# A minibinder for a putative Rrf2 family transcriptional regulator

The target is a putative bacterial transcriptional regulator of the Rrf2 family.

Target sequence: MKISKKTDYALRALCDLAECYGKDPIPLRELAEKRGIPKRFLEHIMLYMKEKKWVASVPGKYGGYVLACPPEEITLGEVVRHFDGILAPIGCVSVTQYQCCAEEKSCKFRPLMADIRDFVAKQMDSTTLRSIIEGAPMLPGPPESYQNERKQRKPSERMGL

Starting binder sequence: HFFFFNFLLLSRPQFNFLLEFIMQSMESGGFSEKEKKEFYEFMKQMEKEYDEYQRERAERAAQ

Predicted complex (target, then binder):
Amino acid sequence: MKISKKTDYALRALCDLAECYGKDPIPLRELAEKRGIPKRFLEHIMLYMKEKKWVASVPGKYGGYVLACPPEEITLGEVVRHFDGILAPIGCVSVTQYQCCAEEKSCKFRPLMADIRDFVAKQMDSTTLRSIIEGAPMLPGPPESYQNERKQRKPSERMGL
Amino acid sequence: HFFFFNFLLLSRPQFNFLLEFIMQSMESGGFSEKEKKEFYEFMKQMEKEYDEYQRERAERAAQ
Repeated sequence: MKISKKTDYALRALCDLAECYGKDPIPLRELAEKRGIPKRFLEHIMLYMKEKKWVASVPGKYGGYVLACPPEEITLGEVVRHFDGILAPIGCVSVTQYQCCAEEKSCKFRPLMADIRDFVAKQMDSTTLRSIIEGAPMLPGPPESYQNERKQRKPSERMGL
Repeated sequence: HFFFFNFLLLSRPQFNFLLEFIMQSMESGGFSEKEKKEFYEFMKQMEKEYDEYQRERAERAAQ
């Protein structure tokens, strides 16, 4: 499963606008071309972001879009929730999937999946557009052991497999 | 059940922290060895998807 194109494109546009916060508006054409986003699709995305008051349009030949609030006030979590649906990530513990009877077979995983969801949500809700464009650090991750498939045996060795 | 596709948007350090969190939760959660193996495969799939997404994102940024 992958994130929606709307969310991905929205974040790219928001980051570009955040980098220019307090400066001249960026024309829609320029945002779309810079990121390889279909202009018409980006227009639809911008309408949603205007409704949320994340962006504002500036009319005229020198117009375009601006970020409508400080980059510190827009979180990655808000953007994802807005474009991909509800707060409970649609993934493994979505509200709409919550009603399925499959819960009796896999319900012991459900608390773990909810904890994972909440952990991811907390990380994303603490991540602002400002921190993204400045490359602000989160805690350093573990070494490359998770990325190196040739060395992946460590976790299973720790579990006695 | 394992569709936390939003994790693709995390930074590398945040994603690695997520993996550590999953490992710790799995160890403390009273899961059988079979269940732990399923989570290990889930984590491998998460890493694969994350690395693919980040590579694609970097390629688009480089134009």

Every structure and outcome described here is computed, and none has been measured.

## The margins of helix 1

The first design puts arginine in place of the binder's Leu19 and scores below the starting sequence. Leu19, in helix 1, has no consistent contact with the target, and the variant cannot be placed on the target with confidence. The contacts therefore leave the result unexplained. The starting sequence remains the working design, on which the next change is made.

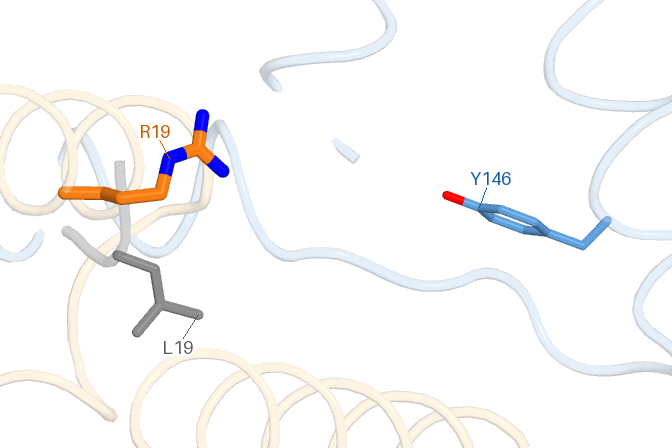
Arginine in place of Leu19 near target Tyr146, with the old side chain in gray, the new one in orange and the target in blue. These views use one predicted model apiece and draw its polar contacts as dashes; some don't hold up in repeat predictions, and the text doesn't count them.

Leucine in place of Arg12, also in helix 1, is disfavored by the calculation. The arginine has no regular partner on the target, and the variant's binding mode is uncertain. This position may prefer a polar side chain that can remain in water, although no contact demonstrates it. Arg12 stays.

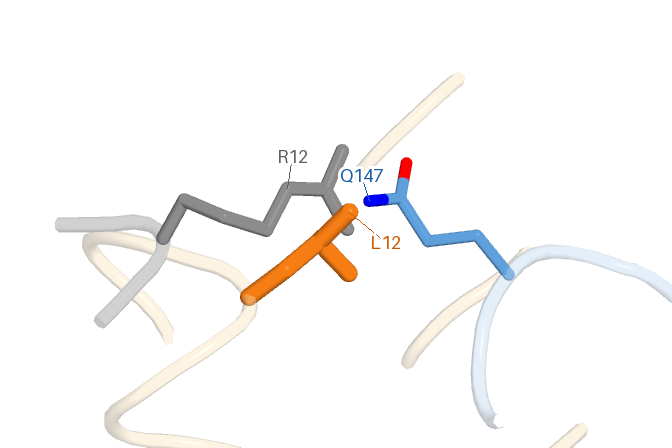
Leucine in place of Arg12 near target Gln147, with the variant superimposed on the earlier pose.

## The N-terminal loop and the hydrophobic face

With isoleucine in place of Phe5 and alanine in place of Phe39, the prediction is about unchanged. In the N-terminal loop, Phe5 only grazes target Met1, whereas Ile5 rests against Met1 and Lys2. In helix 2, the small alanine keeps target Phe109 but loses Leu112 and Met113. The binder also shifts, bringing its Tyr40 to target Met159. Gains may offset losses, and neither change is kept.

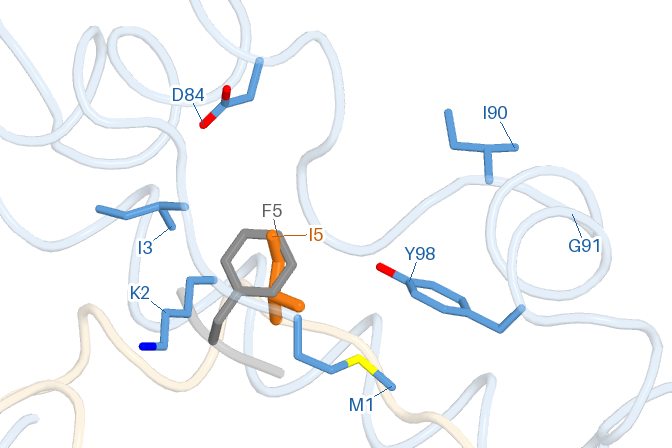
Isoleucine in place of Phe5, with target residues including Met1, Lys2 and Ile3.

Isoleucine in place of Glu38 comes out ahead and enters the working design. The helix 2 glutamate lightly touches target Phe109, and isoleucine brushes Val95 and Gln99 as well. Removing a charge beside these largely nonpolar neighbors plausibly helps, but so might the accompanying movement. Binder Phe42 reaches target Val95, and binder Arg57 forms a salt bridge with target Asp8 and a backbone hydrogen bond with target Arg12, while binder Asn6 leaves target Val80.

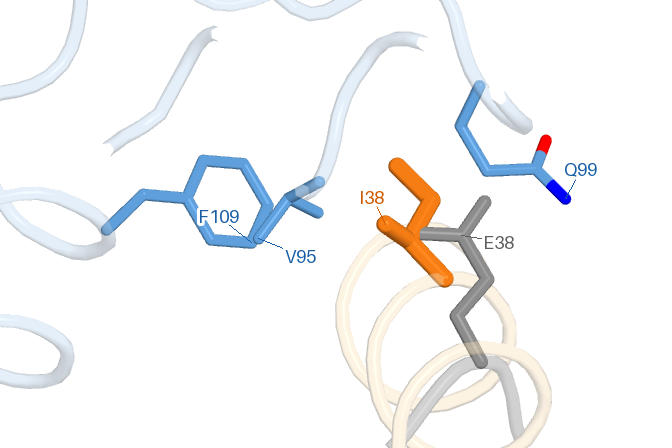
Isoleucine in place of Glu38 beside target Val95, Gln99 and Phe109.

Methionine in place of Phe17, in helix 1, is predicted to strengthen binding and is carried forward. The ring lies against target Phe119 and Pro142, while methionine retains only Phe119, so local contacts do not explain the gain. The flexible chain may let the binder settle differently: its Arg60 now meets target Arg12, and its Tyr53 leaves target Ile3.

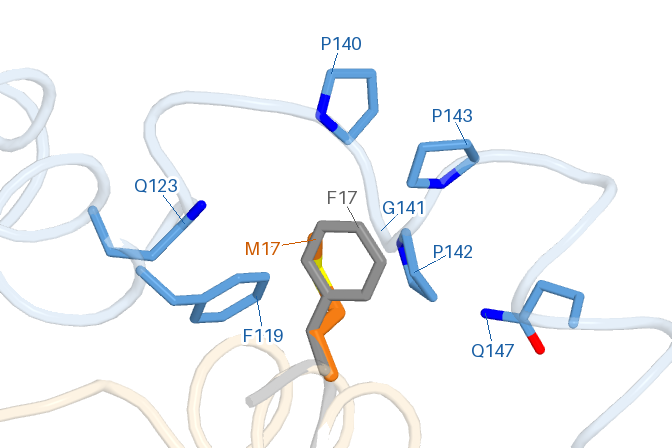
Methionine in place of Phe17, with target residues including Phe119 and Pro142.

A design with methionine in place of Leu9 scores below the working design. This loop leucine sits among target Ile3, Leu11 and Leu76, and methionine loses Leu76, suggesting that the unbranched chain fills the site less well. As the binder moves, helix 1 picks up target Tyr146, Arg150 and Pro155, but binder Arg60 no longer packs against target Arg12. Leucine is retained.

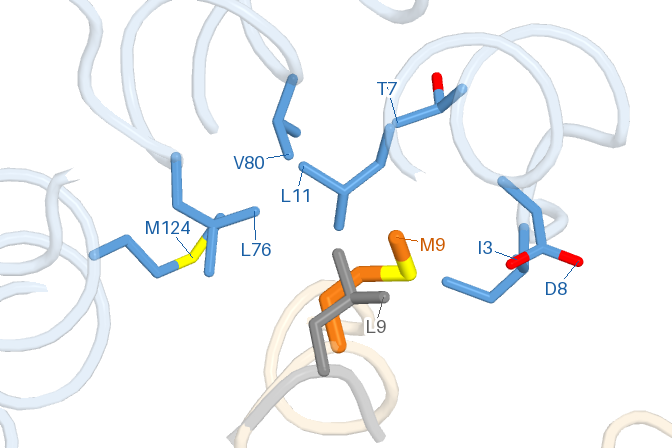
Methionine in place of Leu9, with target residues including Ile3, Leu11 and Leu76.

The calculation favors methionine in place of Phe39, and the working design takes it up. Both side chains contact target Phe109, Leu112 and Met113, but methionine may adapt to this hydrophobic patch more easily than a rigid ring. A shift also brings binder Met43 to target Met159 and binder Tyr53 back to target Ile3, while binder Glu47 gains a hydrogen bond to the backbone of target Ser156.

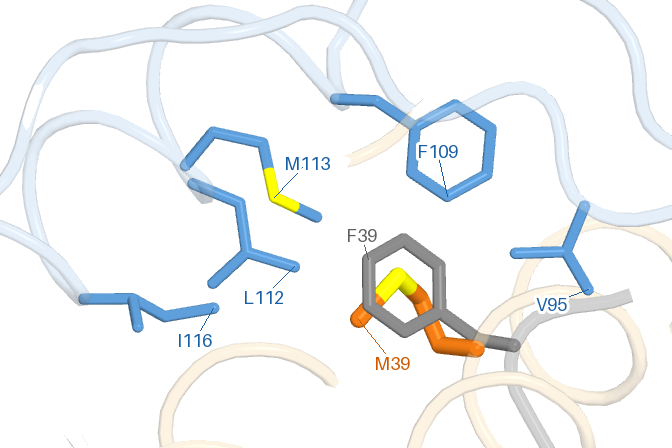
Methionine in place of Phe39, with target residues including Phe109, Leu112 and Met113.

Leucine in place of Phe4 makes little difference to the prediction. The loop residue trades target Ile116 for Ile90, one hydrophobic partner for another, which may be an even exchange. Hydrogen bonds from binder Glu47 to target Ser156 and from binder Tyr53 to target Asp8 disappear without evident cost. Phe4 remains.

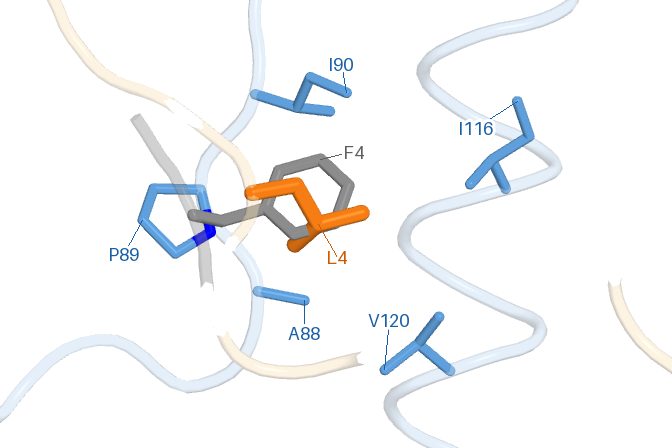
Leucine in place of Phe4, with target residues including Ile90 and Ile116.

Lysine in place of the binder's Arg12 scores level with the working design and is not adopted. Arginine by now just reaches target Arg150, while lysine finds no lasting partner. Unlike leucine, lysine preserves the positive charge, which may be why it is tolerated. The binder shifts and lets go of Ser156 and Met159 in the target's C-terminal tail.

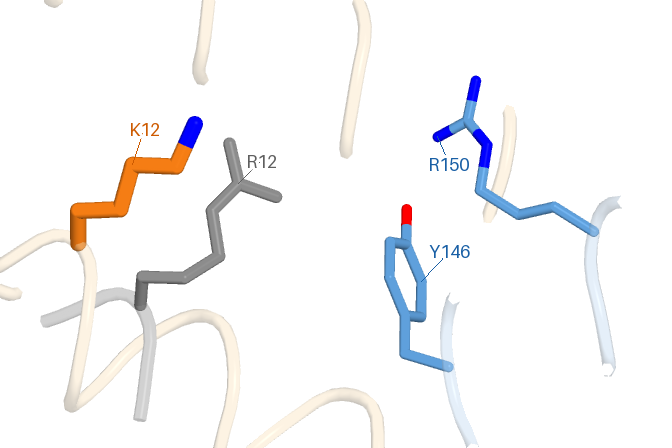
Lysine in place of Arg12 near target Tyr146 and Arg150.

Tyrosine in place of Leu9, together with tyrosine in place of Arg57, leaves the prediction about where it was. Tyr9 keeps the leucine's partners, including target Leu76, and adds Thr7 and Val80. In helix 2, Tyr57 lies against target Arg12, which Arg57 only skims. Binder Phe7 gains target Ile90 as the pose moves, but the tail contacts are lost. The added packing brings no net advantage, and both changes are set aside.

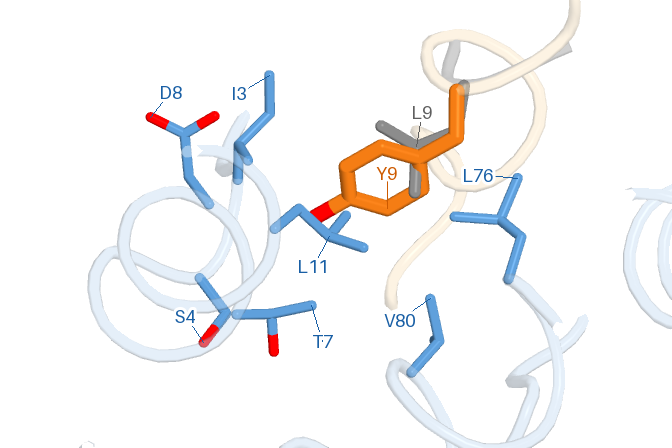
Tyrosine in place of Leu9, with target residues including Ile3, Thr7, Leu11, Leu76 and Val80.

## Along the target from Lys108 to Thr127

Histidine in place of Gln14 is predicted to weaken binding. The helix 1 glutamine forms a hydrogen bond with target Thr127. Histidine instead leans on target Leu139 and bonds to its backbone, in an altered pose that lacks the tail contacts. The bond to Thr127 may help position the helix, and Gln14 is kept.

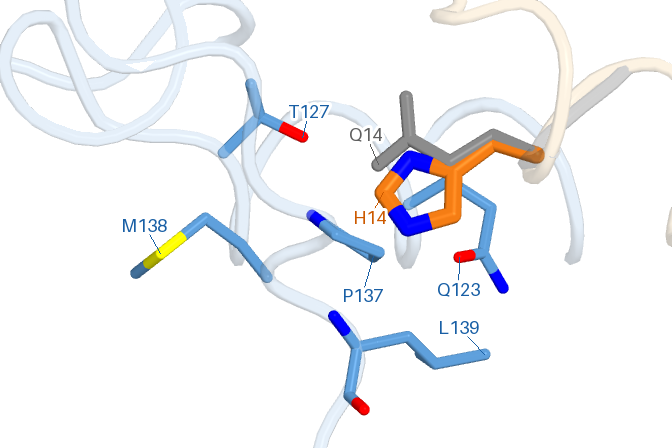
Histidine in place of Gln14 near target Thr127 and Leu139, with the old binder superimposed on the new pose.

With asparagine in place of Phe21, the design comes out behind and is dropped. The phenylalanine extends from helix 1 across target Asp115 and Phe119, whereas the short, polar asparagine reaches only Phe119. Reduced burial of nonpolar surface is a likely cause. The binder also moves: its Leu18 gains target Ile116, but its Phe31 loses target Leu112 and the tail contacts break.

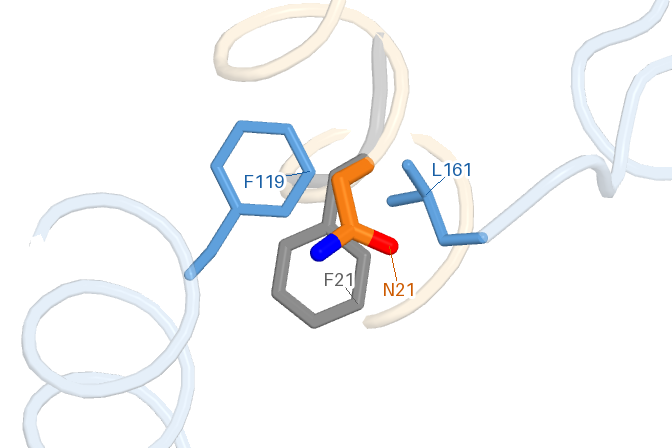
Asparagine in place of Phe21 with target Phe119 and Leu161, the old binder superimposed on the new pose.

Valine in place of Leu8 and tyrosine in place of Gly29 together score above the working design, and both are carried forward. In the loop, valine gives up the leucine's contact with target Lys2. At the end of helix 1, Gly29 scarcely meets target Lys108, but Tyr29 covers target Pro111 and Leu112 and hydrogen bonds to Asp115. A ring tipped with a hydroxyl suits such a mixed surface, although neither change is tested alone. The gain comes despite a shift that releases the tail and separates binder Asn6 from target Leu87.

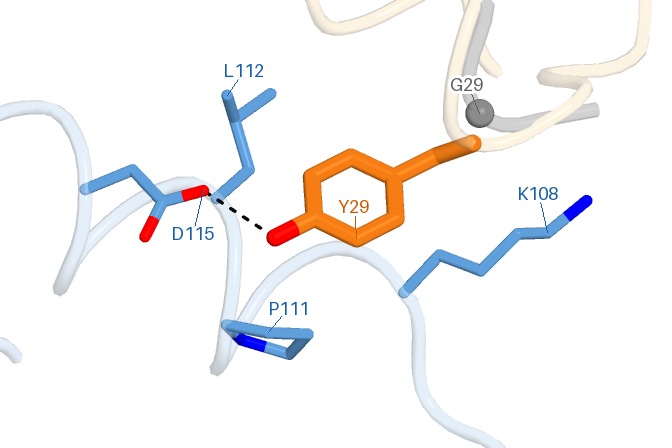
Tyrosine in place of Gly29 with target Lys108, Pro111, Leu112 and Asp115, the old binder superimposed on the new pose.

Combining methionine in place of Leu10 with arginine in place of Met39 puts the design far behind in the prediction. In the loop, Met10 settles against target Gln123, where leucine lightly touches Val120, Gln123 and Met124. Arg39 keeps target Phe109 but loses Leu112 and Met113. Its helix 2 neighbors also pull away, Ile38 from target Phe109 and Phe42 from target Val95 and Met113, although binder Tyr29 adds packing with target Asp115. A charge in a hydrophobic patch could well be costly, but the effects of the two changes cannot be separated. Neither is kept.

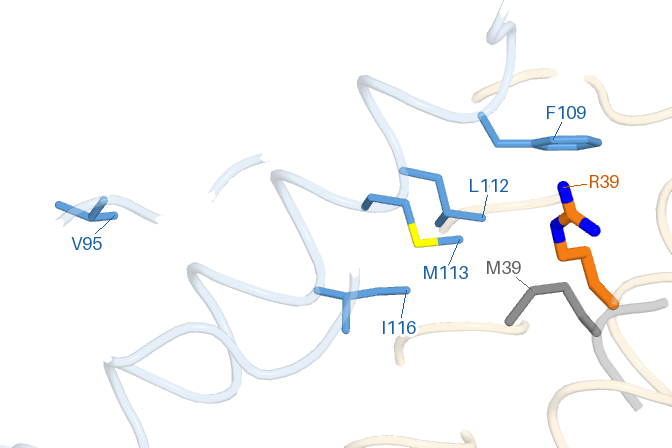
Arginine in place of Met39, with target residues including Val95, Phe109, Leu112 and Met113.

## Helix 2 and the rim of the interface

Glutamate in place of Lys44 is neither favored nor disfavored. The helix 2 lysine has no persistent target contact, and glutamate only brushes target Tyr146. Reversing the charge probably matters little because the side chain lies mostly outside the interface. The working design keeps Lys44.

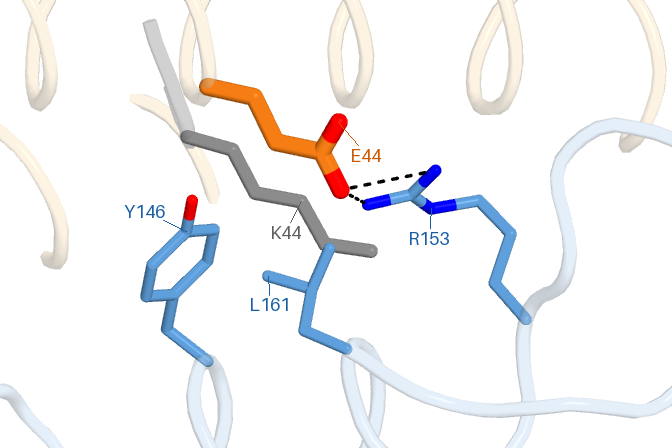
Glutamate in place of Lys44 near target Tyr146, Arg153 and Leu161.

Serine in place of Ala61, near the end of helix 2, scores about the same as the working design and is not retained. Its hydroxyl turns a glancing contact with target Arg35 into a hydrogen bond. Such a bond at the edge of an interface competes with water, which may explain the lack of benefit.

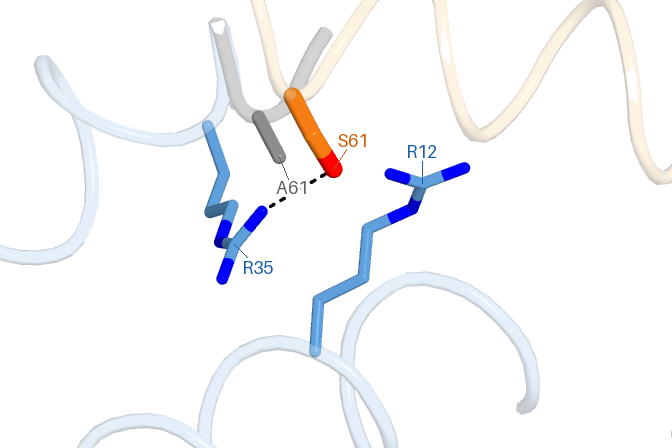
Serine in place of Ala61 beside target Arg12 and Arg35.

Aspartate in place of Asn16 and glutamate in place of Met23 have little joint effect on predicted binding. Helix 1 loses the hydrogen bond from Asn16 to the backbone of target Gly141 and the packing of Met23 against target Tyr146, and neither acid finds a stable partner. A shift brings binder Glu49 against target Met1 and binder Arg57 near the similarly charged target Arg12. The lost contacts seem dispensable or compensated, and the working design is unchanged.

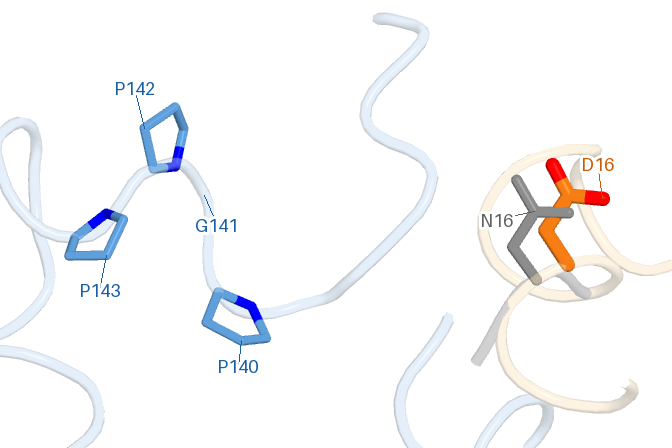
Aspartate in place of Asn16 beside target Pro140, Gly141, Pro142 and Pro143.

Leucine in place of Phe42 comes out about even. From helix 2, the ring spans target Val95 and Met113, while leucine holds only Met113. A smaller hydrophobic side chain appears sufficient here, but it offers no advantage and Phe42 stays.

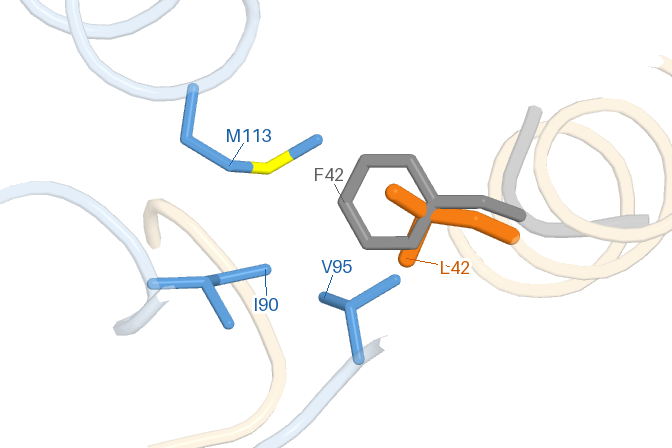
Leucine in place of Phe42 beside target Ile90, Val95 and Met113.

## The interface as a whole

The best design overall has valine in place of Leu8, methionine in place of Phe17, tyrosine in place of Gly29, isoleucine in place of Glu38 and methionine in place of Phe39. It scores far above the starting binder, and its interface is predicted with confidence.

Final binder sequence: HFFFFNFVLLSRPQFNMLLEFIMQSMESYGFSEKEKKIMYEFMKQMEKEYDEYQRERAERAAQ

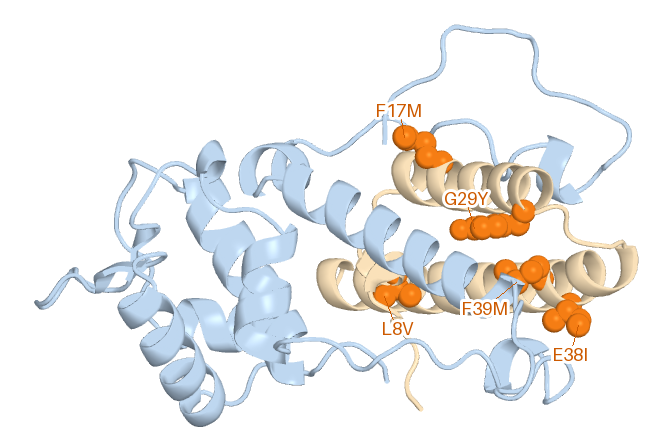
The final complex, with the target in pale blue, the binder in pale orange and the side chains that differ from the start as orange spheres.

The predictions favor nonpolar side chains at binder positions 38, 39 and 42, facing the target patch of Val95, Phe109, Leu112 and Met113. Isoleucine is preferred to glutamate at 38 and methionine to phenylalanine at 39, while either phenylalanine or leucine serves at 42. Beside them, binder Phe31 extends the packing and binder Glu35 forms a salt bridge with target Lys108.

Along helix 1, the favored arrangement sets the flexible Met17 and aromatic Phe21 against target Phe119, with binder Gln14 bonded to target Thr127. Binder Tyr29, favored in combination with Val8, reaches target Pro111, Leu112 and Asp115. In the loop, position 9 appears to need a bulky side chain that contacts target Leu76 as well as Ile3 and Leu11, as leucine does.

The calculations argue against methionine at binder position 9, histidine at 14, asparagine at 21 and, most strongly, arginine at 39 paired with methionine at 10. Leucine at 12 and arginine at 19 are also disfavored, for reasons the contacts do not reveal. A charge reversal at 44 or an extra hydrogen bond at 61 gains little, and the predictions chiefly favor a well-fitted hydrophobic face.